The target is 50S ribosomal protein L29 from Fusobacterium.

Target sequence: MTKLESTKKAICGQLGIKNREMVEEKLNSLAIDMLKRKNFLKKMNMTGKKNIEELSEKYTEITGRIIQKIKEINGIL

Starting antibody Fv, with heavy (HC) and light (LC) chains each numbered sequentially: VH: QVQLQESGAGLVKPSETLSLTCGVAGGSISDYYWSWIRQPPGKGLEWIGEINGSGRTNYNPSLKSRVTISVDTSKSQFSLKLSSVTAADTAVYYCARGTGSYTSLKIFGYWGQGTLVTVSS VL: DIQMTQSPSILSASVGDRVTITCRASQSIYFFLAWYQQKPGKAPTLVIYDASKLQSGVPSRFSGTESGTEFTLTISSLQPDDFATYYCQQYFDSPITFGQGTKLEIK

Modelled complex:
Amino acid sequence: MTKLESTKKAICGQLGIKNREMVEEKLNSLAIDMLKRKNFLKKMNMTGKKNIEELSEKYTEITGRIIQKIKEINGIL
Amino acid sequence: QVQLQESGAGLVKPSETLSLTCGVAGGSISDYYWSWIRQPPGKGLEWIGEINGSGRTNYNPSLKSRVTISVDTSKSQFSLKLSSVTAADTAVYYCARGTGSYTSLKIFGYWGQGTLVTVSS
Amino acid sequence: DIQMTQSPSILSASVGDRVTITCRASQSIYFFLAWYQQKPGKAPTLVIYDASKLQSGVPSRFSGTESGTEFTLTISSLQPDDFATYYCQQYFDSPITFGQGTKLEIK
């Protein structure tokens, strides 16, 4: 199972999505952003605090994008 | 690195306009959303609203009719005006940095020290 | 608006205690919850974001969990520096809203 597919499966559980087919394209886009966000968090937690402000900004921006995609999915279902 | 400082009159008469300025040092004001948050003495926090470098605003609906937030990028400042104040508007007012050029939903990692504004006759 | 309800309002505890503070959202906010610590006369400081992620520089004795619409901040072994007021904040939907606060006092 790919990292993307396992992430989409986890999202479906977390959001209570039963009819995945109705939102597959948006679910894919959301899962990609969730993976990017996880990567920013990992970078912020590594040794050395160089660019921590920039990483925090990217993390916050992508968090907002994720929230909007969740709202779009909920509006379809 | 980023530093925020509130300034303005600490005493305002009822029915008048509360006016505060937040000075921003150590970063570009144009790249972020900037918020005003207030705290009545001994009570909790209330988000007032936000503005970005292009002047786009979002206000708490509970205060929207009385709130104006503005930005002056050349002075690295943003400001709050709250009209028709009453004793209920007595609070410590904080400015805070939100996210970059995106979304109104915020985690606040940078805060000013806060300034008390008292509404009294 | 999403209402955030904290309990207890005041918690008395001793150094070394394990303490928990609870925050309940009036609707689903998923994991979009932050915890702030505020000491008298000071601005709030971020402790936890995304319900469970520790902000940089925050001691590992702090942790956050979620179950449905209920969120918990835990301090595993209370230190003198931890006596403060704690606020939760949701950032799932606008307007962003805070809990009314929990004051953690020395017993």

All structures and binding effects described here are predicted by computation, and none has been measured.

## Design 1: HC Y102H

HC Y102H leaves the modelled interface essentially unchanged. In CDR-H3, tyrosine rests against target Gly64, whereas histidine only grazes target Glu61. Elsewhere, LC Asp50 gains packing with target Tyr59. The HC tyrosine appears replaceable here, but the starting design remains the current lead.

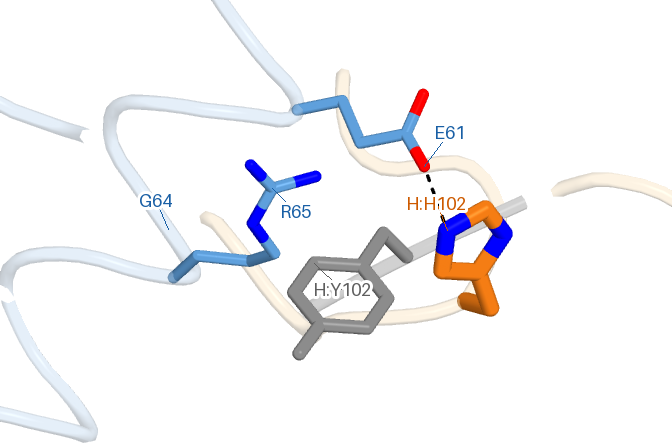
HC Y102H, with the old side chain in gray, the new one in orange, and target Glu61, Gly64 and Arg65 in blue. Throughout, dashed lines are the polar contacts of just the one model drawn; the description keeps to bonds found in a majority of the models.

## Design 2: HC S101R

With HC S101R, the modelled interface improves markedly. The CDR-H3 serine has no stable contact, while arginine forms a backbone hydrogen bond with target Glu57 as the binder repositions. A positive charge may suit this acidic stretch of helix, although the arginine makes no salt bridge. This design becomes the current lead.

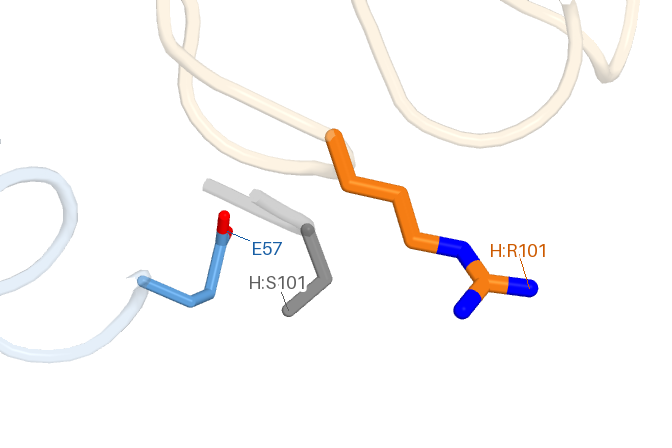
HC S101R beside target Glu57.

## Design 3: LC Y30N+K53Y

LC Y30N+K53Y makes the modelled interface deteriorate sharply. In the current lead, LC Tyr30 in CDR-L1 lies against target Gln14, Leu15 and Ile70, and LC Lys53 in CDR-L2 meets target Leu41. The mutant cannot be placed reliably on the target. Asparagine may cover the nonpolar patch poorly, and tyrosine may not fit where a flexible lysine does, but the effects cannot be separated.

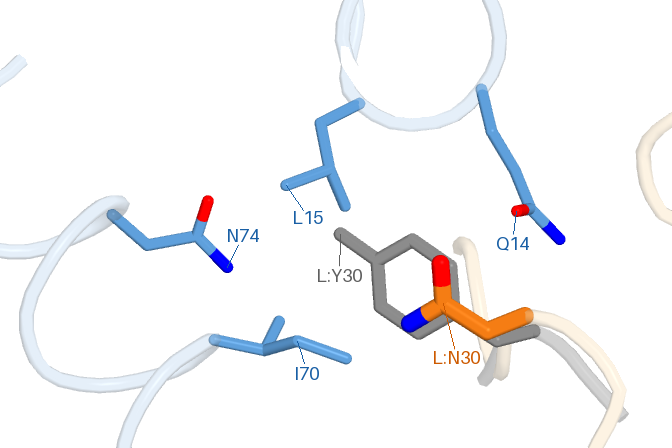
LC Y30N with target Gln14, Leu15, Ile70 and Asn74.

## Design 4: HC Y110L + LC D50Q

The modelled interface deteriorates severely with HC Y110L + LC D50Q. Before mutation, HC Tyr110 in CDR-H3 contacts target Glu53, while LC Asp50 in CDR-L2 forms a salt bridge with target Arg37 and a hydrogen bond with target Tyr59. Afterwards, the binding geometry is uncertain. Removing the negative charge is a plausible cause, though loss of the aromatic ring may also matter.

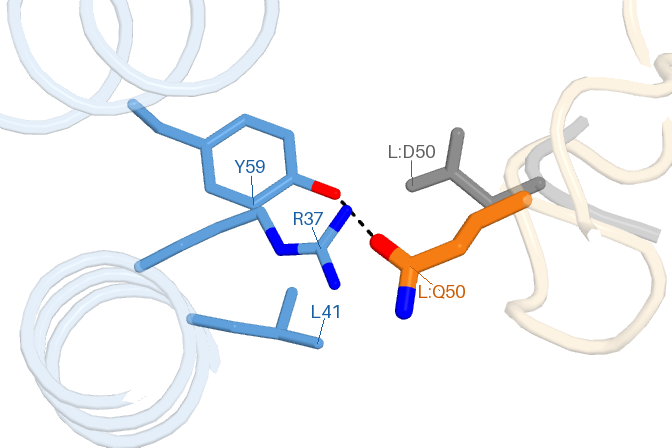
LC D50Q with target Arg37, Leu41 and Tyr59.

## Design 5: LC F92W

LC F92W causes a large deterioration of the modelled interface. The CDR-L3 phenylalanine nestles against target Ile67, Ile70 and Lys71, with a backbone hydrogen bond to the lysine. Tryptophan yields no dependable arrangement of the complex, suggesting that the site has little room for a larger ring system.

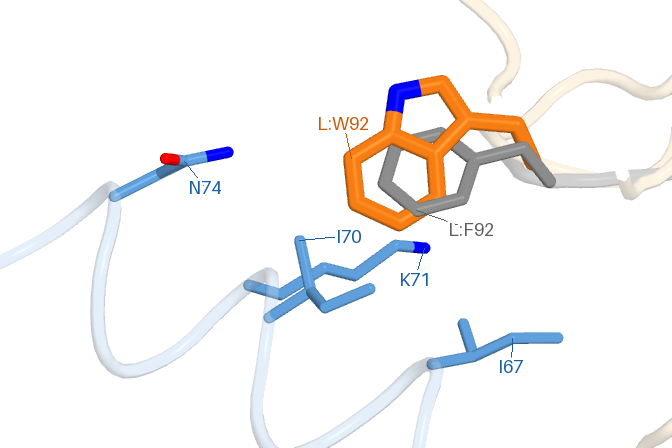
LC F92W among target Ile67, Ile70, Lys71 and Asn74.

## Design 6: HC T99Q

On introducing HC T99Q, the modelled interface deteriorates strongly. The CDR-H3 threonine only brushes target Thr60, and the glutamine variant has no well-defined placement. So light a contact does not explain the loss, though the longer side chain may fit poorly in the loop as it stands.

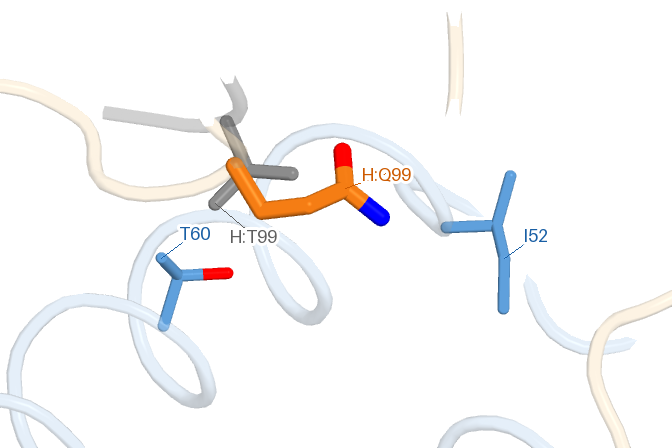
HC T99Q with target Ile52 and Thr60.

## Design 7: HC L105Y

The modelled interface deteriorates with HC L105Y. Leucine at this CDR-H3 position sits against target Thr60 and Thr63. Tyrosine keeps both contacts and reaches target Ile67, but LC Asp93 loses its packing with target Lys71. The added bulk may disturb the seating of the neighbouring light chain.

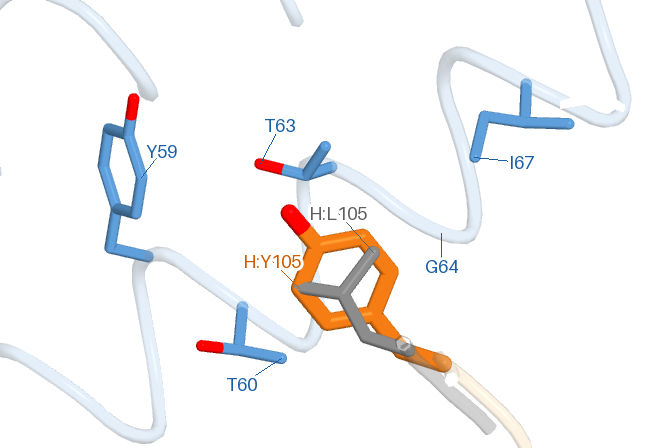
HC L105Y with target Tyr59, Thr60, Thr63, Gly64 and Ile67.

## Design 8: HC I107V + LC D93E

With HC I107V + LC D93E, the modelled interface deteriorates greatly. In the current lead, HC Ile107 in CDR-H3 touches target Ile52, and LC Asp93 in CDR-L3 lies against target Lys71 in a salt bridge. The mutant's contacts cannot be assigned reliably. Both mutations preserve chemical character, so side-chain size probably matters at one or both sites.

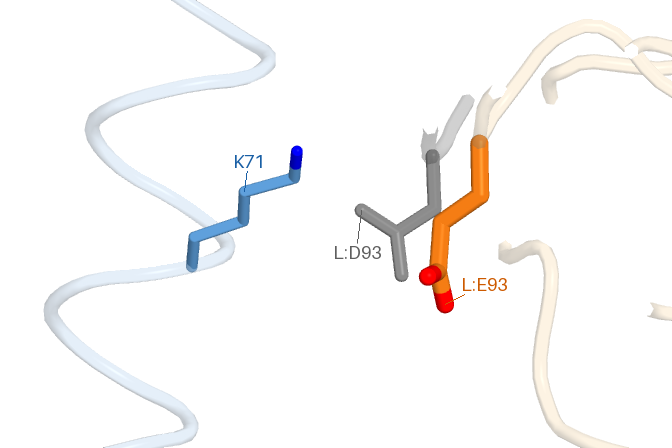
LC D93E beside target Lys71.

## Design 9: HC T99S

HC T99S makes the modelled interface deteriorate markedly. Threonine's only contact is a faint one with target Thr60, yet serine leaves the binder's orientation unresolved. Serine and glutamine both lack threonine's beta branch, which may help shape CDR-H3 in this sequence context.

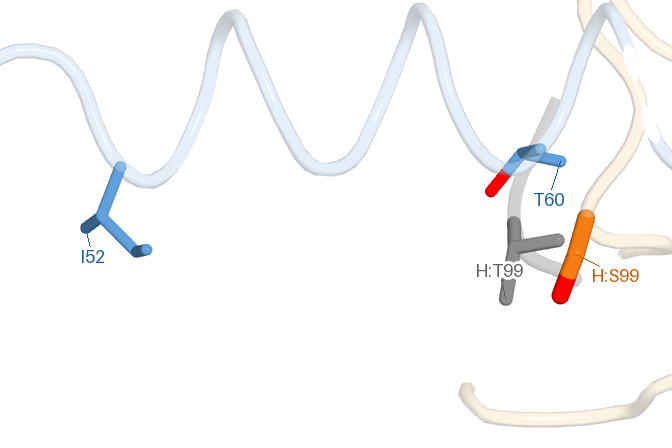
HC T99S with target Ile52 and Thr60.

## Design 10: HC G100S

A steep deterioration of the modelled interface follows HC G100S. The CDR-H3 glycine skims target Glu57 and Thr60, and serine gives no credible binding geometry. Even a small side chain may crowd the helix or restrict a backbone conformation available to glycine.

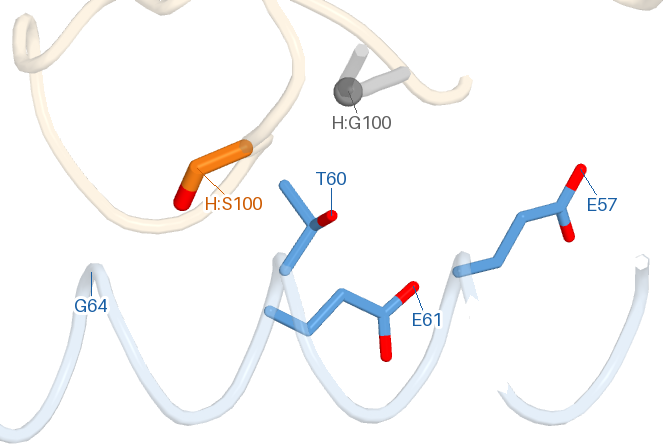
HC G100S with target Glu57, Thr60, Glu61 and Gly64.

## Design 11: HC G100H

With HC G100H, the modelled interface again deteriorates sharply. Histidine puts a ring where glycine passes close to target Glu57 and Thr60, and the complex becomes poorly defined. Together with the serine result, this suggests a need for glycine's small size or backbone freedom.

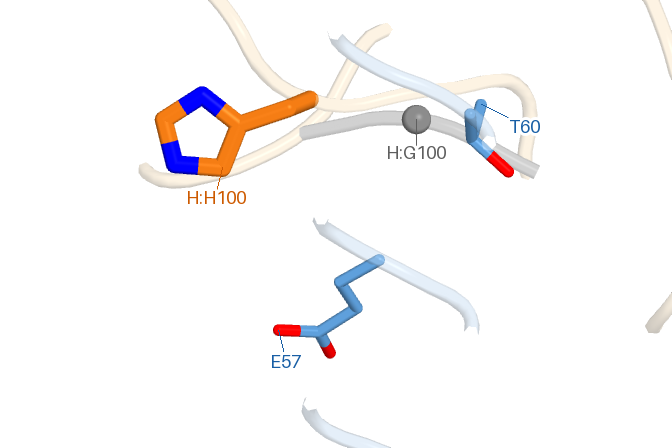
HC G100H with target Glu57 and Thr60.

## Design 12: HC Y102L+G109N

HC Y102L+G109N causes the modelled interface to deteriorate. In the current lead's CDR-H3, HC Tyr102 lightly touches target Glu57 and HC Gly109 grazes target Glu53. Neither replacement holds a stable contact. The binder moves, and packing is lost between LC Phe92 and target Ile67 and between LC Asp93 and target Lys71. These indirect losses may explain the result, but cannot be assigned to either mutation.

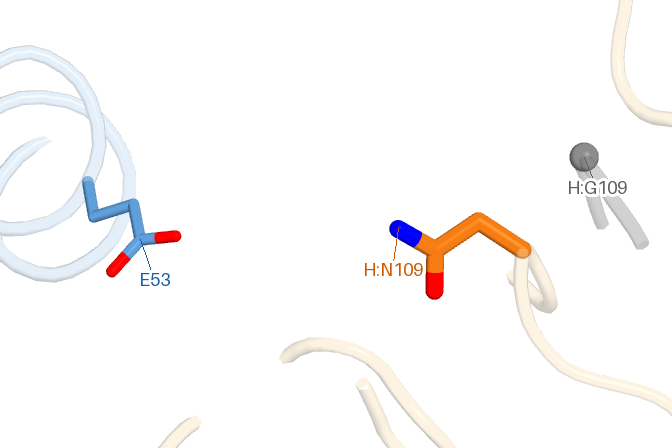
HC G109N beside target Glu53.

## Design 13: HC T99Q+L105V

With HC T99Q+L105V, the modelled interface improves greatly. HC Gln99 replaces threonine's faint contact at target Thr60 with a hydrogen bond to target Ser56, while HC Val105 keeps leucine's contacts with target Thr60 and Thr63. As the binder resettles, HC Tyr32 gains packing and a hydrogen bond with target Glu57, and HC Arg97 forms a salt bridge to the same glutamate. LC Asp93 loses packing with target Lys71.

Because HC T99Q alone is strongly unfavorable, the smaller valine may permit a seating in which glutamine is useful. Valine is not tested alone. Both mutations join HC S101R in the current lead.

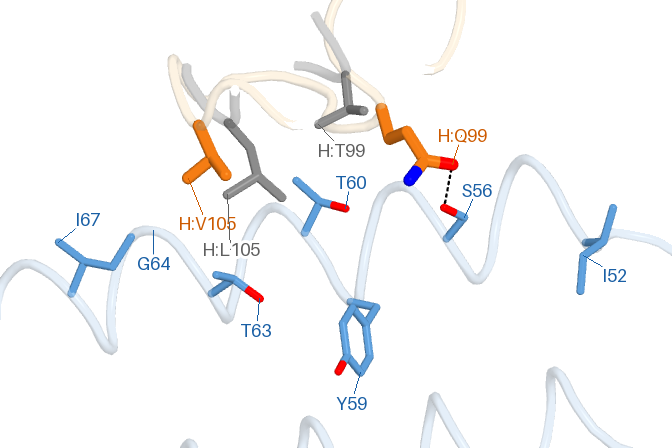
HC T99Q+L105V with target Ile52, Ser56, Tyr59, Thr60, Thr63, Gly64 and Ile67.

## Design 14: HC Q99G

The modelled interface deteriorates severely with HC Q99G. The hydrogen bond to target Ser56 disappears, and glycine merely brushes target Thr60. Target Glu57 loses its salt bridge with HC Arg97 and its packing with HC Arg101. HC Thr103 exchanges target Thr60 for Gly64, and LC Tyr30 picks up target Gln14. Glutamine thus seems to hold this version of CDR-H3 in register along the helix.

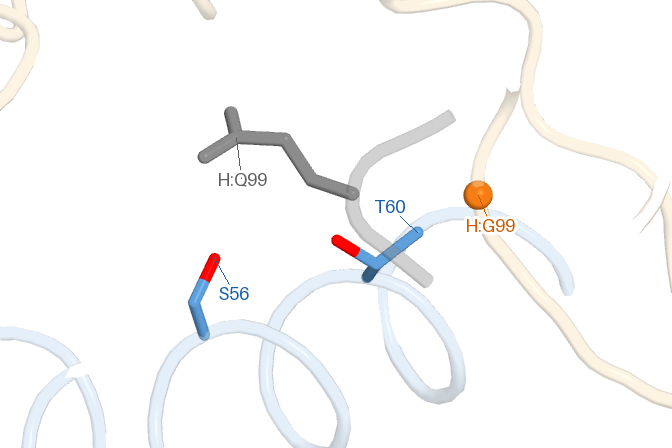
HC Q99G with target Ser56 and Thr60.

## Design 15: LC F31V

LC F31V improves the modelled interface. The CDR-L1 phenylalanine lies against target Met34 and Arg37, whereas valine only just reaches the arginine. Meanwhile, HC Gln99 gains packing with target Thr60. The reduced local contact does not itself explain the gain, but removing the ring may let the heavy chain sit better. This design becomes the current lead.

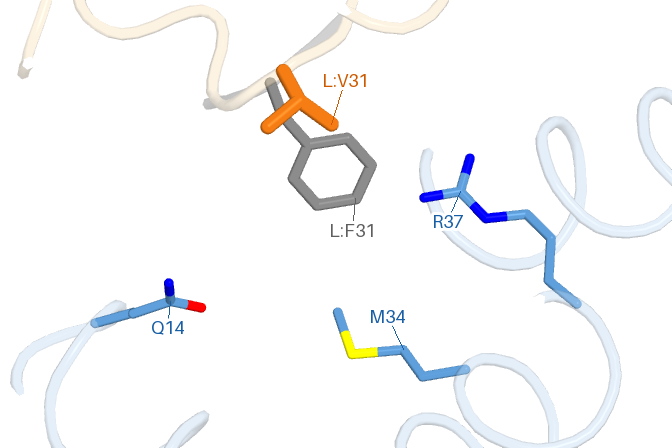
LC F31V with target Gln14, Met34 and Arg37.

## Design 16: LC V31Q

With LC V31Q, the modelled interface deteriorates. Glutamine retains a marginal contact with target Arg37 and adds another with target Gln14, which LC Tyr30 now also meets. These contacts offer no clear explanation, though a compact, nonpolar side chain may suit the position better than either a long amide or a ring.

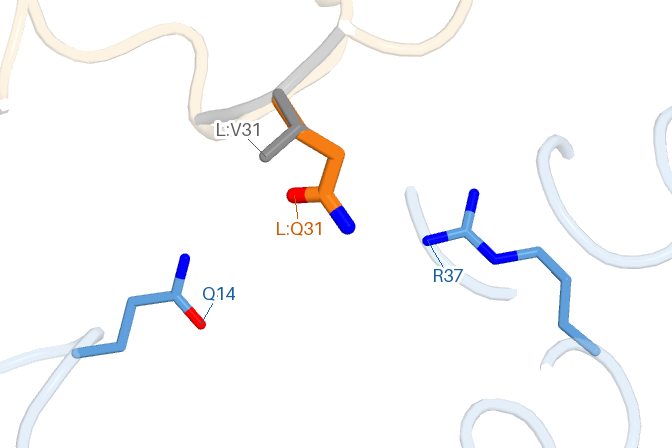
LC V31Q with target Gln14 and Arg37.

## Final design and predicted preferences

Design 15 ranks highest overall. It carries HC T99Q+S101R+L105V and LC F31V, and its modelled interface is confidently predicted and greatly improved over the start.

Final sequence: VH: QVQLQESGAGLVKPSETLSLTCGVAGGSISDYYWSWIRQPPGKGLEWIGEINGSGRTNYNPSLKSRVTISVDTSKSQFSLKLSSVTAADTAVYYCARGQGRYTSVKIFGYWGQGTLVTVSS VL: DIQMTQSPSILSASVGDRVTITCRASQSIYVFLAWYQQKPGKAPTLVIYDASKLQSGVPSRFSGTESGTEFTLTISSLQPDDFATYYCQQYFDSPITFGQGTKLEIK

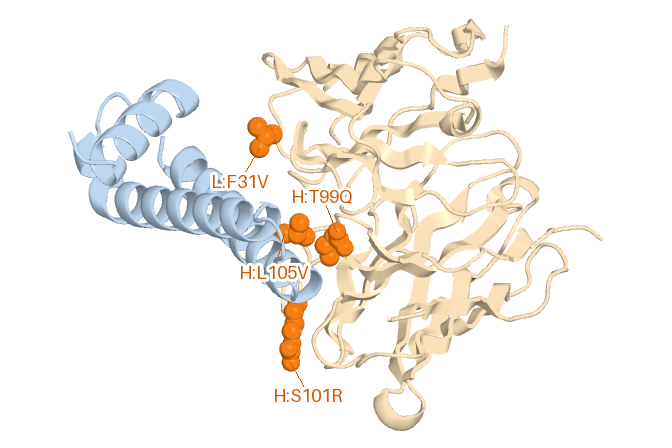
The final complex, with the target in pale blue, the binder in pale orange, and side chains that differ from the start as orange spheres.

The predictions favor a heavy chain that meets the target's acidic helical surface with polar and basic residues. Target Glu57 is the focus, receiving a hydrogen bond from HC Tyr32, a salt bridge from HC Arg97 and packing from HC Arg101. HC Gln99, Thr103 and Val105 gather around target Thr60, while HC Tyr102 and Thr103 meet target Glu61. Glycine is preferred at HC position 100, and glutamine at HC position 99 is favored only alongside the compact HC Val105.

On the light chain, the predictions favor aromatic rings at LC Tyr30, Phe32 and Phe92, which together cover target Leu15, Thr63, Ile67 and Ile70. LC Asp50 and Asp93 supply short acidic partners for target Arg37 and Lys71, respectively. LC Tyr49 and Asp50 engage target Tyr59, LC Lys53 lies against target Leu41, and valine is the best residue tried at LC position 31.

The predictions argue against adding a side chain at HC Gly100, shrinking HC position 99, or placing tyrosine at HC position 105 or tryptophan at LC position 92. Changes to LC Tyr30, Asp50, Lys53 and Asp93, or to HC Ile107, Gly109 and Tyr110, also warrant caution, although that evidence comes only from paired mutations.